Fitting a small helical binder to an SRPBCC family protein

How does a binder cover an oily surface while also satisfying the charges around it? This site, on an SRPBCC family protein from Micrococcales, poses that problem: phenylalanine, methionine and leucine side chains lie mostly along helices, with positively charged residues nearby.

Target: MTKDEWSVDVSVDIEAPADTVWAIITDLDGASEVMSGILKVERLGGPNGYEVGTRWRETRKMFGKEATEDMEVASVDAPRSTTVVAHSHGADYVSGFTVEPLASGTRLTMRFTGSPSADASGFSRFMAKLTAPLGASATRKAMQTDLNEIKSAAESRAAI

Starting binder, 63 residues: PLLFFNSRELKKIMARLFKKLTKLIEKILESDDEDNDEAFEQAFDLKDEFEDVMEEYFEKEEQ

The predicted pose of the binder on its target:
């Protein structure tokens, strides 16, 4: 782990096919209907679907706060993995999904990594270091909620 | 607004907020309480307030 970098990994086992899970996690237009923490997704440019270079603005509400982040798909290895990047307030964030087919269902893993931007001011770096444990704990809680909601959506679709 | 505070007053506010923020973060990390959304909310509010005071202090120092 690089200096000042932090990461969180969370997994959930889903009783649904991997392709069903993949369809949900790559459906940007439906994201706010699946994940209660997402208030709005606004496409900004790049390919319209979900491909490298697809960009959107994501507004979330969590812990009494609204936060808006501009996101970009950085990698896609369909239907198994994808990464997304964002830059906010002197920090870089990388998130990713890994979809693993199991004998009976799918394991969905989300990893989230935060680090100070190369152009971050000394104060931004200080605040990032001071609050990294808080950020990691809050992120884990949000990711667990997101994964559980993705699980519920995927299992509902598969039960039909 | 923070515009009405001089640098000495801003330093005192920063010290108080830093102490409150660090104690609350420690409390959150020490607890396994699943129902701790209010504590997280308070911590992020303190973080924002601390950042605001820091920014105002250093703007006055640059002048």
């Amino acid at each position: 782990m690089t200096k000042d970098e932090w990461s969180v990994d969370v997994s959930v086992d889903i009783e649904a096919p991997a392709d069903t899970v993949w369809a949900i996690i790559t459906d940007l237009d439906g994201a706010s209907e699946v994940m209660s923490g997402i208030l709005k997704v606004e496409r900004l440019g790049g390919p319209n679907g979900y491909e490298v270079g697809t960009r959107w603005r994501e507004t979330r509400k969590m812990f009494g706060k609204e936060a808006t982040e501009d996101m970009e798909v950085a990698s896609v290895d369909a239907p198994r993995s994808t990464t997304v990047v964002a830059h906010s307030h002197g920090a870089d964030y990388v998130s990713g999904f890994t979809v693993e087919p199991l004998a009976s269902g799918t394991r969905l893993t989300m990893r989230f990594t935060g680090s100070p931007s190369a152009d971050a001011s000394g104060f931004s770096r200080f605040m990032a270091k001071l609050t990294a444990p808080l950020g990691a704990s809050a992120t884990r809680k949000a990711m667990q909620t997101d994964l559980n909601e993705i699980k519920s959506a995927a299992e509902s679709r598969a039960a039909i | 607004p923070l515009l009405f505070f001089n640098s000495r007053e801003l330093k005192k506010i920063m010290a108080r907020l830093f102490k409150k923020l660090t104690k609350l973060i420690e409390k959150i990390l020490e607890s396994d309480d699943e129902d701790n959304d209010e504590a997280f909310e308070q911590a992020f509010d303190l973080k924002d307030e601390f950042e605001d005071v820091m920014e105002e202090y250093f703007e006055k120092e640059e002048q």

Every structure and binding effect here is inferred by computation, not observed in an experiment. Each mutant is built from the running best and compared with it. Mutated residues always belong to the binder, and the residues they touch belong to the target.

1. Problem: Loop residue N36 hydrogen-bonds to target K141, while F58, in the second helix, has no steady contact. Should N36→K with F58→M be avoided? Solution: Yes, predicted binding drops sharply, and no reliable pose emerges. A lysine beside K141 may be repelled, though losing F58 could also matter.

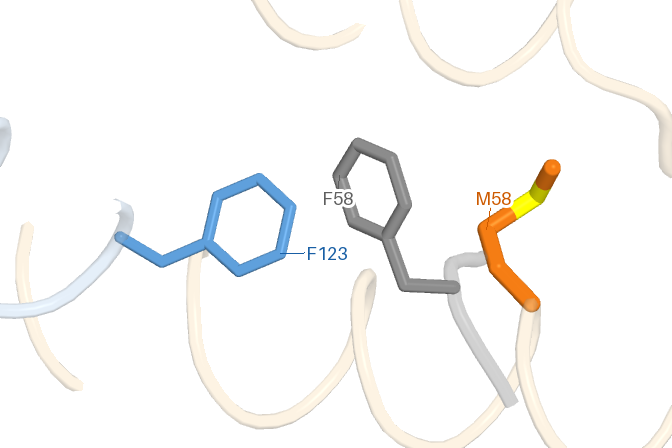
F58→M near target F123, overlaid on the earlier pose, with the old side chain gray, the new one orange and target residues blue. Throughout, dashed lines are the polar contacts of just the one model drawn; some don't hold up in repeat predictions, and the text doesn't count them.

2. Problem: The loop backbone at E34 hydrogen-bonds to K141, and F40, in the second helix, rests against F63, L134, S137, A138 and K141. Determine whether binding rises after E34→I with F40→I. Solution: No, it is predicted to fall steeply. The binder's placement becomes uncertain. Losing the loop's charge or the ring's broad coverage could be responsible.

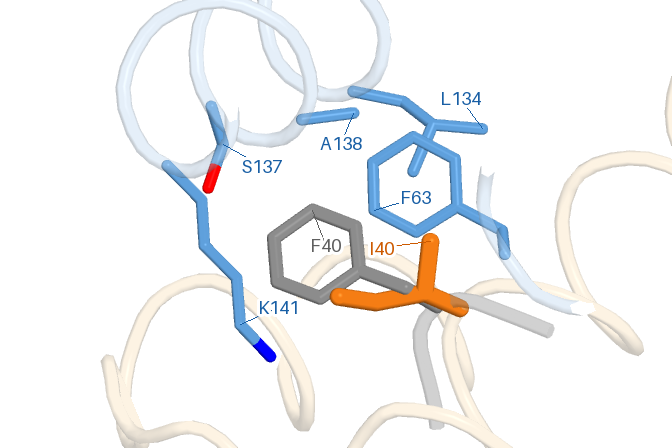
F40→I with target F63, L134, S137, A138 and K141.

3. Problem: E30, in the first helix, has no steady contact, while F40 sits between F63 and the target helix. Should the mutant with E30→A and F40→Y bind worse than the running best? Solution: No, it should bind better, and it becomes the running best. Y40 keeps the ring's contacts and hydrogen-bonds to S137. That bond is a plausible reason, although A30, still off the interface, may contribute.

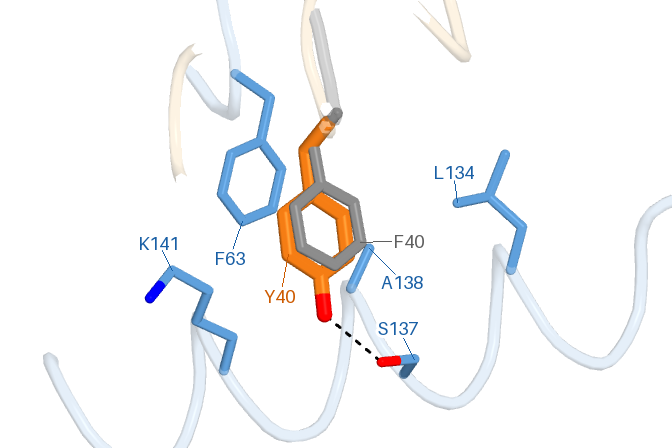
F40→Y with target F63, L134, S137, A138 and K141.

4. Problem: I28, in the first helix, grazes L134 and S137, and Y40 combines broad packing with its bond to S137. Could I28→V with Y40→I give a tighter hold? Solution: No, the modelled hold is looser. V28 settles against L134, but I40 reaches only F63 and K141, and the backbone bond from E34 to K141 disappears. Reduced coverage may explain the loss.

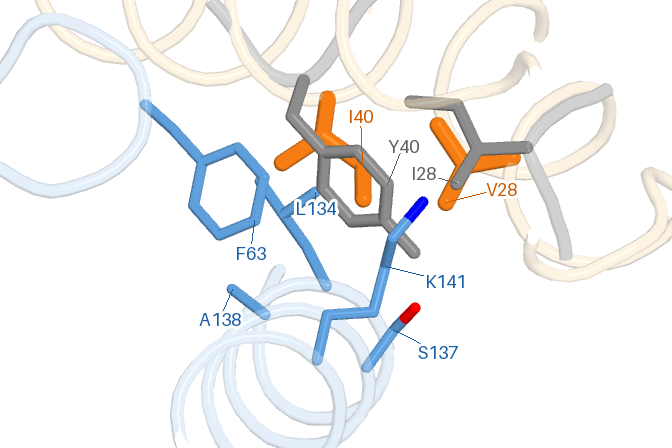
Y40→I and I28→V with target F63, L134, S137, A138 and K141.

5. Problem: In the second helix, D45 forms a salt bridge with K65 and K47 leans on T131. Does D45→N with K47→T help or hurt? Solution: Neither, by prediction, so the running best stands. N45 hydrogen-bonds to K65, T47 brushes M127, T131 and L134, and binder F50 gains contact with L130. A neutral partner may be enough for K65 here.

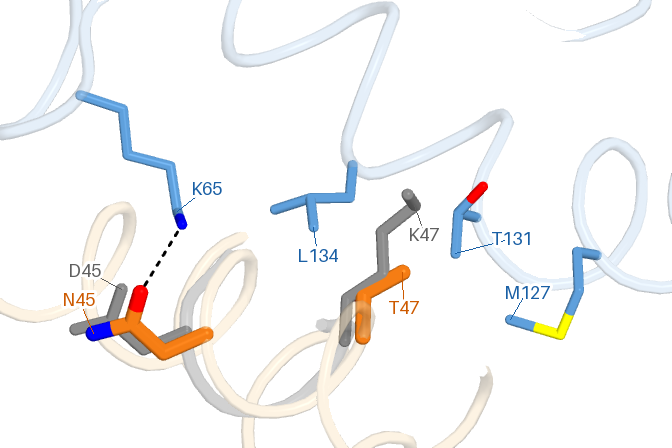
K47→T and D45→N with target K65, M127, T131 and L134.

6. Problem: L29, in the first helix, lies against P133, and N36 bonds to K141. Should L29→F with N36→G be avoided? Solution: Yes, expected binding plunges, leaving no dependable pose. The ring may crowd P133, while glycine removes a hydrogen-bonding side chain and may loosen the loop.

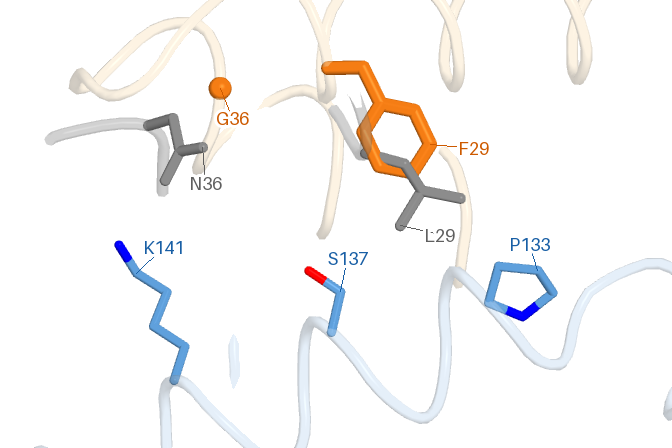
L29→F and N36→G with target P133, S137 and K141.

7. Problem: I28 grazes L134 and S137, while D37, early in the second helix, touches F63 and pairs with K141. Determine whether binding rises after I28→A with D37→E. Solution: No, computed binding falls a long way, without a settled pose. Alanine could leave a gap in the binder's own packing, or the longer acid could sit badly.

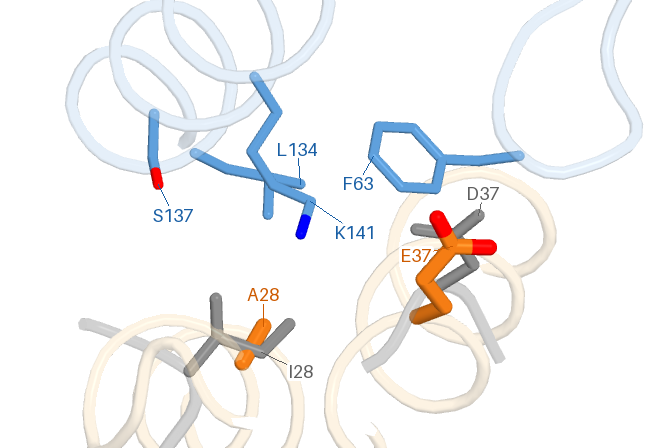
D37→E and I28→A with target F63, L134, S137 and K141.

8. Problem: L29 contacts P133, and loop residue D32 has no steady partner. Should we expect the mutant with L29→V and D32→E to bind worse? Solution: No, it should bind better, and both mutations carry forward. V29 still meets P133, and E32 touches and hydrogen-bonds to S137. Binder I25 gains T131, while N36 loses its bond to K141. Glutamate's extra reach may help, though valine's share is unknown.

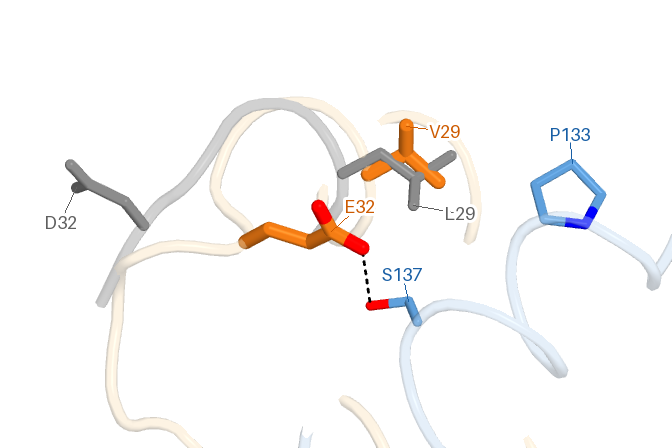
L29→V and D32→E with target P133 and S137.

9. Problem: Along the second helix, F44 nestles against K65, L134 and A138, and F50 against M127. Could F44→Y with F50→K tighten the hold? Solution: No, the predicted hold is far looser, and no trustworthy pose appears. Both mutations put polar groups against largely oily surfaces, where shedding water is probably costly.

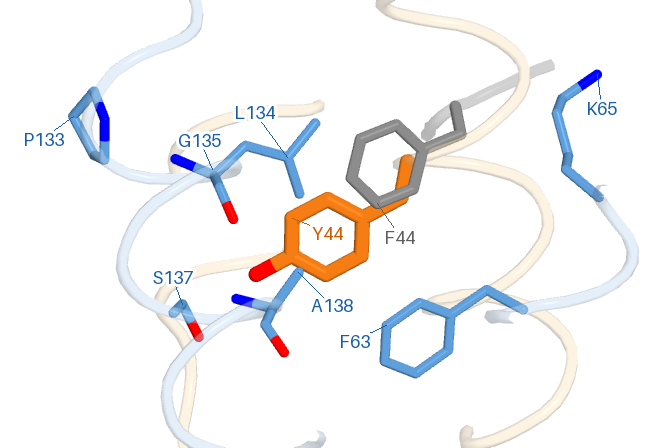
F44→Y on the earlier pose, with target F63, K65, P133, L134, G135, S137 and A138.

10. Problem: D37 meets F63 and K141, and A43, in the same helix, faces L134. Does D37→N with A43→D help or hurt? Solution: It hurts badly in the prediction, and the binder finds no clear position. Pressing an aspartate against leucine is a likely cost, but the lost charge at 37 is also a candidate.

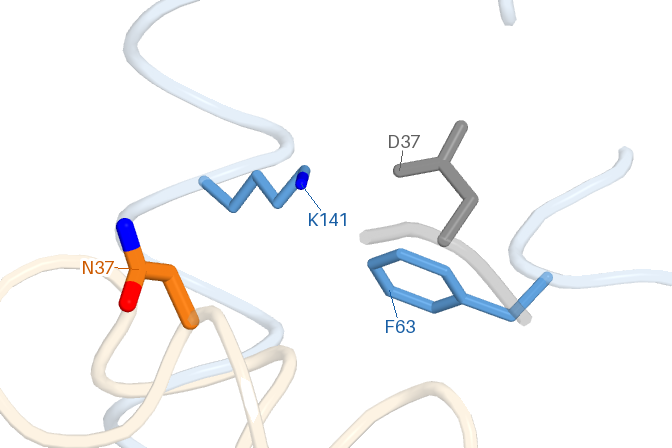
D37→N on the earlier pose, with target F63 and K141.

11. Problem: D45 pairs with K65, and E51, further along the second helix, lies against M127. Should D45→A with E51→D be avoided? Solution: Yes, modelled binding drops sharply. Neither new residue keeps a steady contact. Alanine cannot bond to the lysine, and aspartate seems too short to cover the methionine.

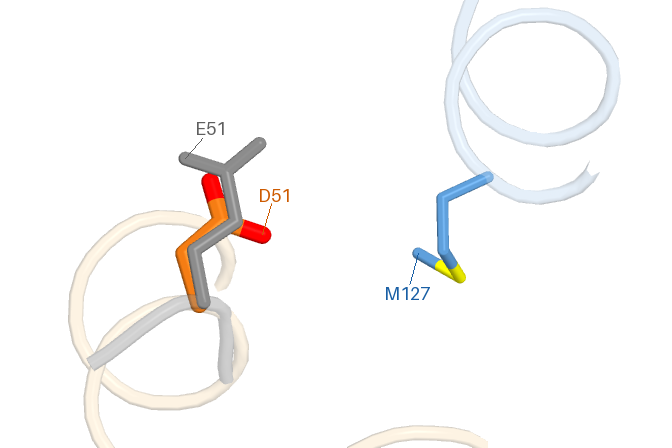
E51→D with target M127.

12. Problem: D37 touches F63 and pairs with K141, while F44 covers K65, L134 and A138. Determine whether binding rises after D37→L with F44→I. Solution: No, it is expected to fall steeply, and the pose is unresolved. Leucine offers K141 no polar partner, and isoleucine may not fill the ring's space.

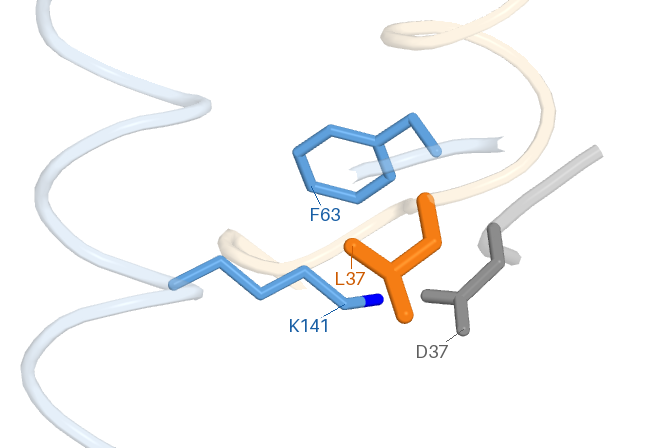
D37→L on the earlier pose, with target F63 and K141.

13. Problem: I25, in the first helix, sits against T131 and L134, and E32 bonds to S137. Should the mutant with I25→L and E32→N bind worse than the running best? Solution: Yes, it should be much worse, with no convincing pose. Leucine branches differently and may fit poorly, while asparagine gives up both reach and charge.

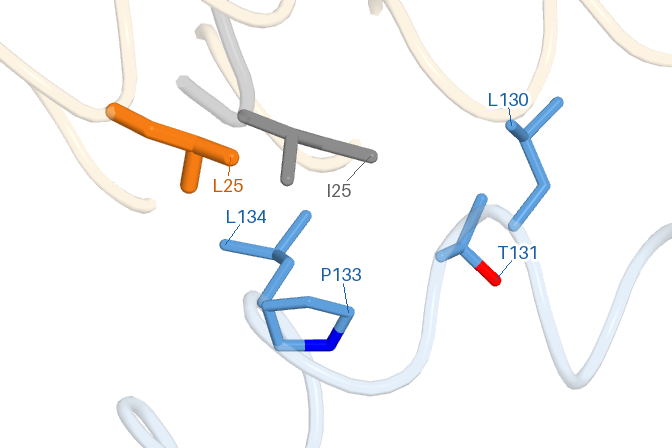
I25→L with target L130, T131, P133 and L134.

14. Problem: E34 now only skims K141, while D37 pairs with it and touches F63. Could E34→Q with D37→N give a tighter hold? Solution: No, the computed hold stays similar, and neither mutation is kept. Q34 still skims K141, N37 keeps F63 but loses the salt bridge, and E32 stops packing against S137. The bridge looks dispensable, which points to A43→D as the main trouble in mutant 10.

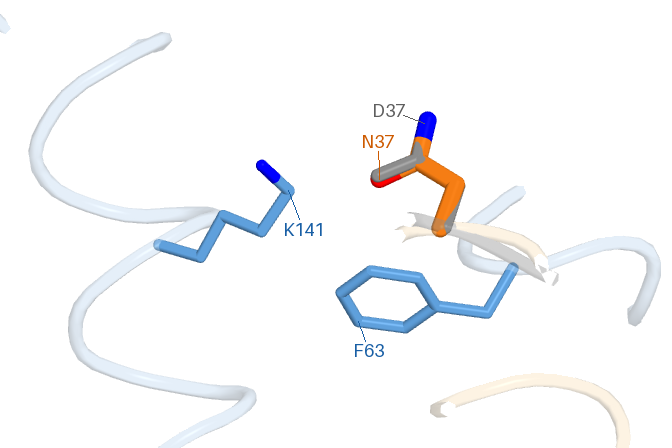
D37→N with target F63 and K141.

15. Problem: E34 lightly touches K141, and E51 rests on M127. Does E34→F with E51→D help or hurt? Solution: It is predicted to hurt greatly, and no firm pose forms. D51 has now appeared in two poor mutants, as has an oily residue at 34, so either could be the cause.

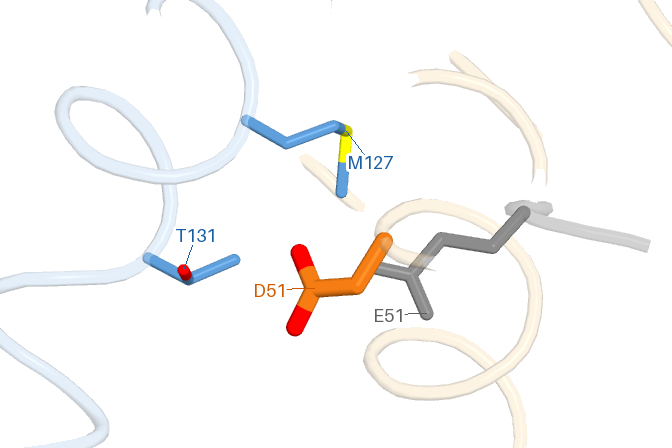
E51→D on the earlier pose, with target M127 and T131.

16. Problem: In the loop, E32 bonds to S137 and N36 just reaches K141. Should E32→N with N36→V be avoided? Solution: Yes, predicted binding collapses, with no reliable placement. N32 again may lack reach. Asparagine also suits tight turns better than valine, so the change at 36 could distort the loop.

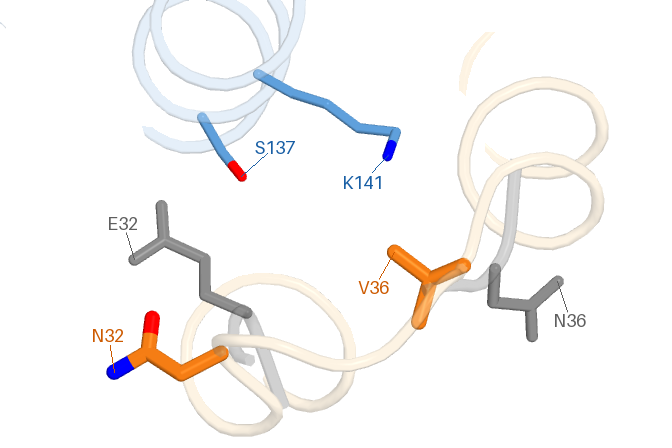
E32→N and N36→V with target S137 and K141.

17. Problem: Y40 contacts F63, L134, S137, A138 and K141, bonding to S137, and its neighbor E41 lies against F63 and G64. Determine whether binding rises after Y40→I with E41→A. Solution: Yes, predicted binding rises, making this the running best. I40 meets F63, A138 and K141, and A41 keeps F63. N36 regains its bond to K141, and P133 now touches binder I25 instead of V29. Since I40 fared poorly in mutants 2 and 4, its value seems to depend on context. Trimming 41 may let F63 settle, but the contacts do not establish this.

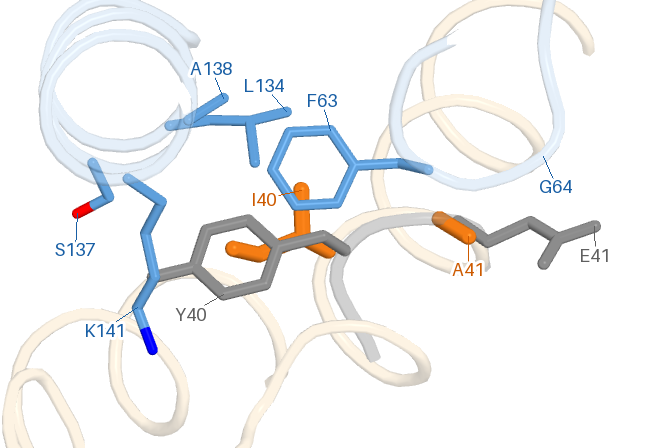
Y40→I and E41→A with target F63, G64, L134, S137, A138 and K141.

18. Problem: I28 grazes L134 and S137, and S31, late in the first helix, has no steady contact. Should the mutant with I28→V and S31→T bind worse? Solution: No, it should roughly match the running best, which stays. V28 packs against L134 and T31 remains off the interface. Valine looks tolerable, suggesting that Y40→I drove the loss in mutant 4.

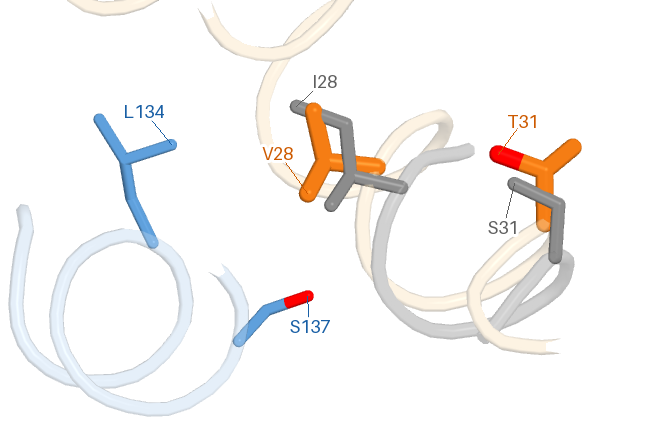
I28→V and S31→T with target L134 and S137.

19. Problem: E51 now lies against both F123 and M127, while its neighbor D52 has no steady partner. Could E51→I with D52→A tighten the hold? Solution: No, the predicted hold stays similar, and the mutations are not kept. I51 preserves those contacts, and A52 gains none. Position 51 seems to need nonpolar surface more than charge, which would fit aspartate's poor showing.

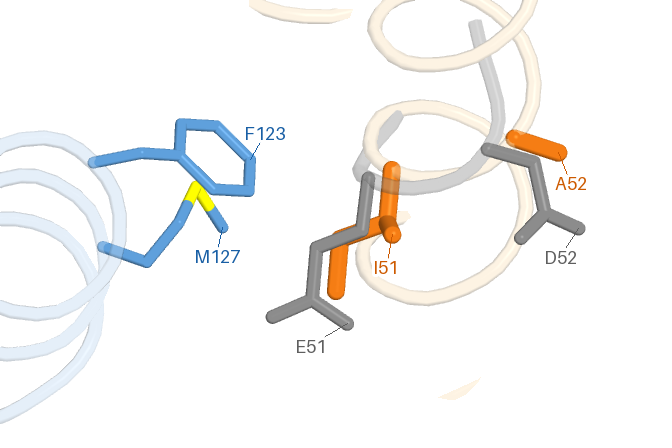
E51→I and D52→A with target F123 and M127.

The best design overall is mutant 17, carrying L29→V, E30→A, D32→E, F40→I and E41→A. It is predicted to bind far better than the start, with a confidently modelled interface.

Final binder: PLLFFNSRELKKIMARLFKKLTKLIEKIVASEDEDNDEAIAQAFDLKDEFEDVMEEYFEKEEQ

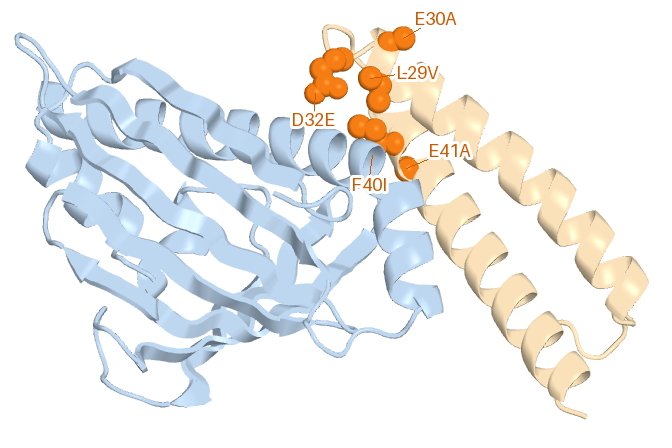
The final complex, with the target pale blue, the binder pale orange and side chains that differ from the start as orange spheres.

What does this target want? The predictions favor continuous nonpolar cover. Binder F18, F50, M54 and the carbon chain of E51 cover target F123, F126, M127 and L130. Binder I25, A43 and F44 surround target L134, while I40 and A41 meet target F63. Position 40 accepts an aromatic ring or, in the right setting, isoleucine.

Around that patch, they favor polar partners for the target's positive charges. In the final model, binder E32 pairs with target R140, N36 and the E34 backbone bond to target K141, and D45 and D48 pair with target K65. Neutral amides appear acceptable at binder positions 34, 37 and 45.

The predictions disfavor charge at binder positions 43 and 50, oily residues at 34, shorter side chains such as N32 and D51, and the tested replacements for N36 and F44. Because every mutant pairs two mutations, these cautions remain inferences about the individual residues.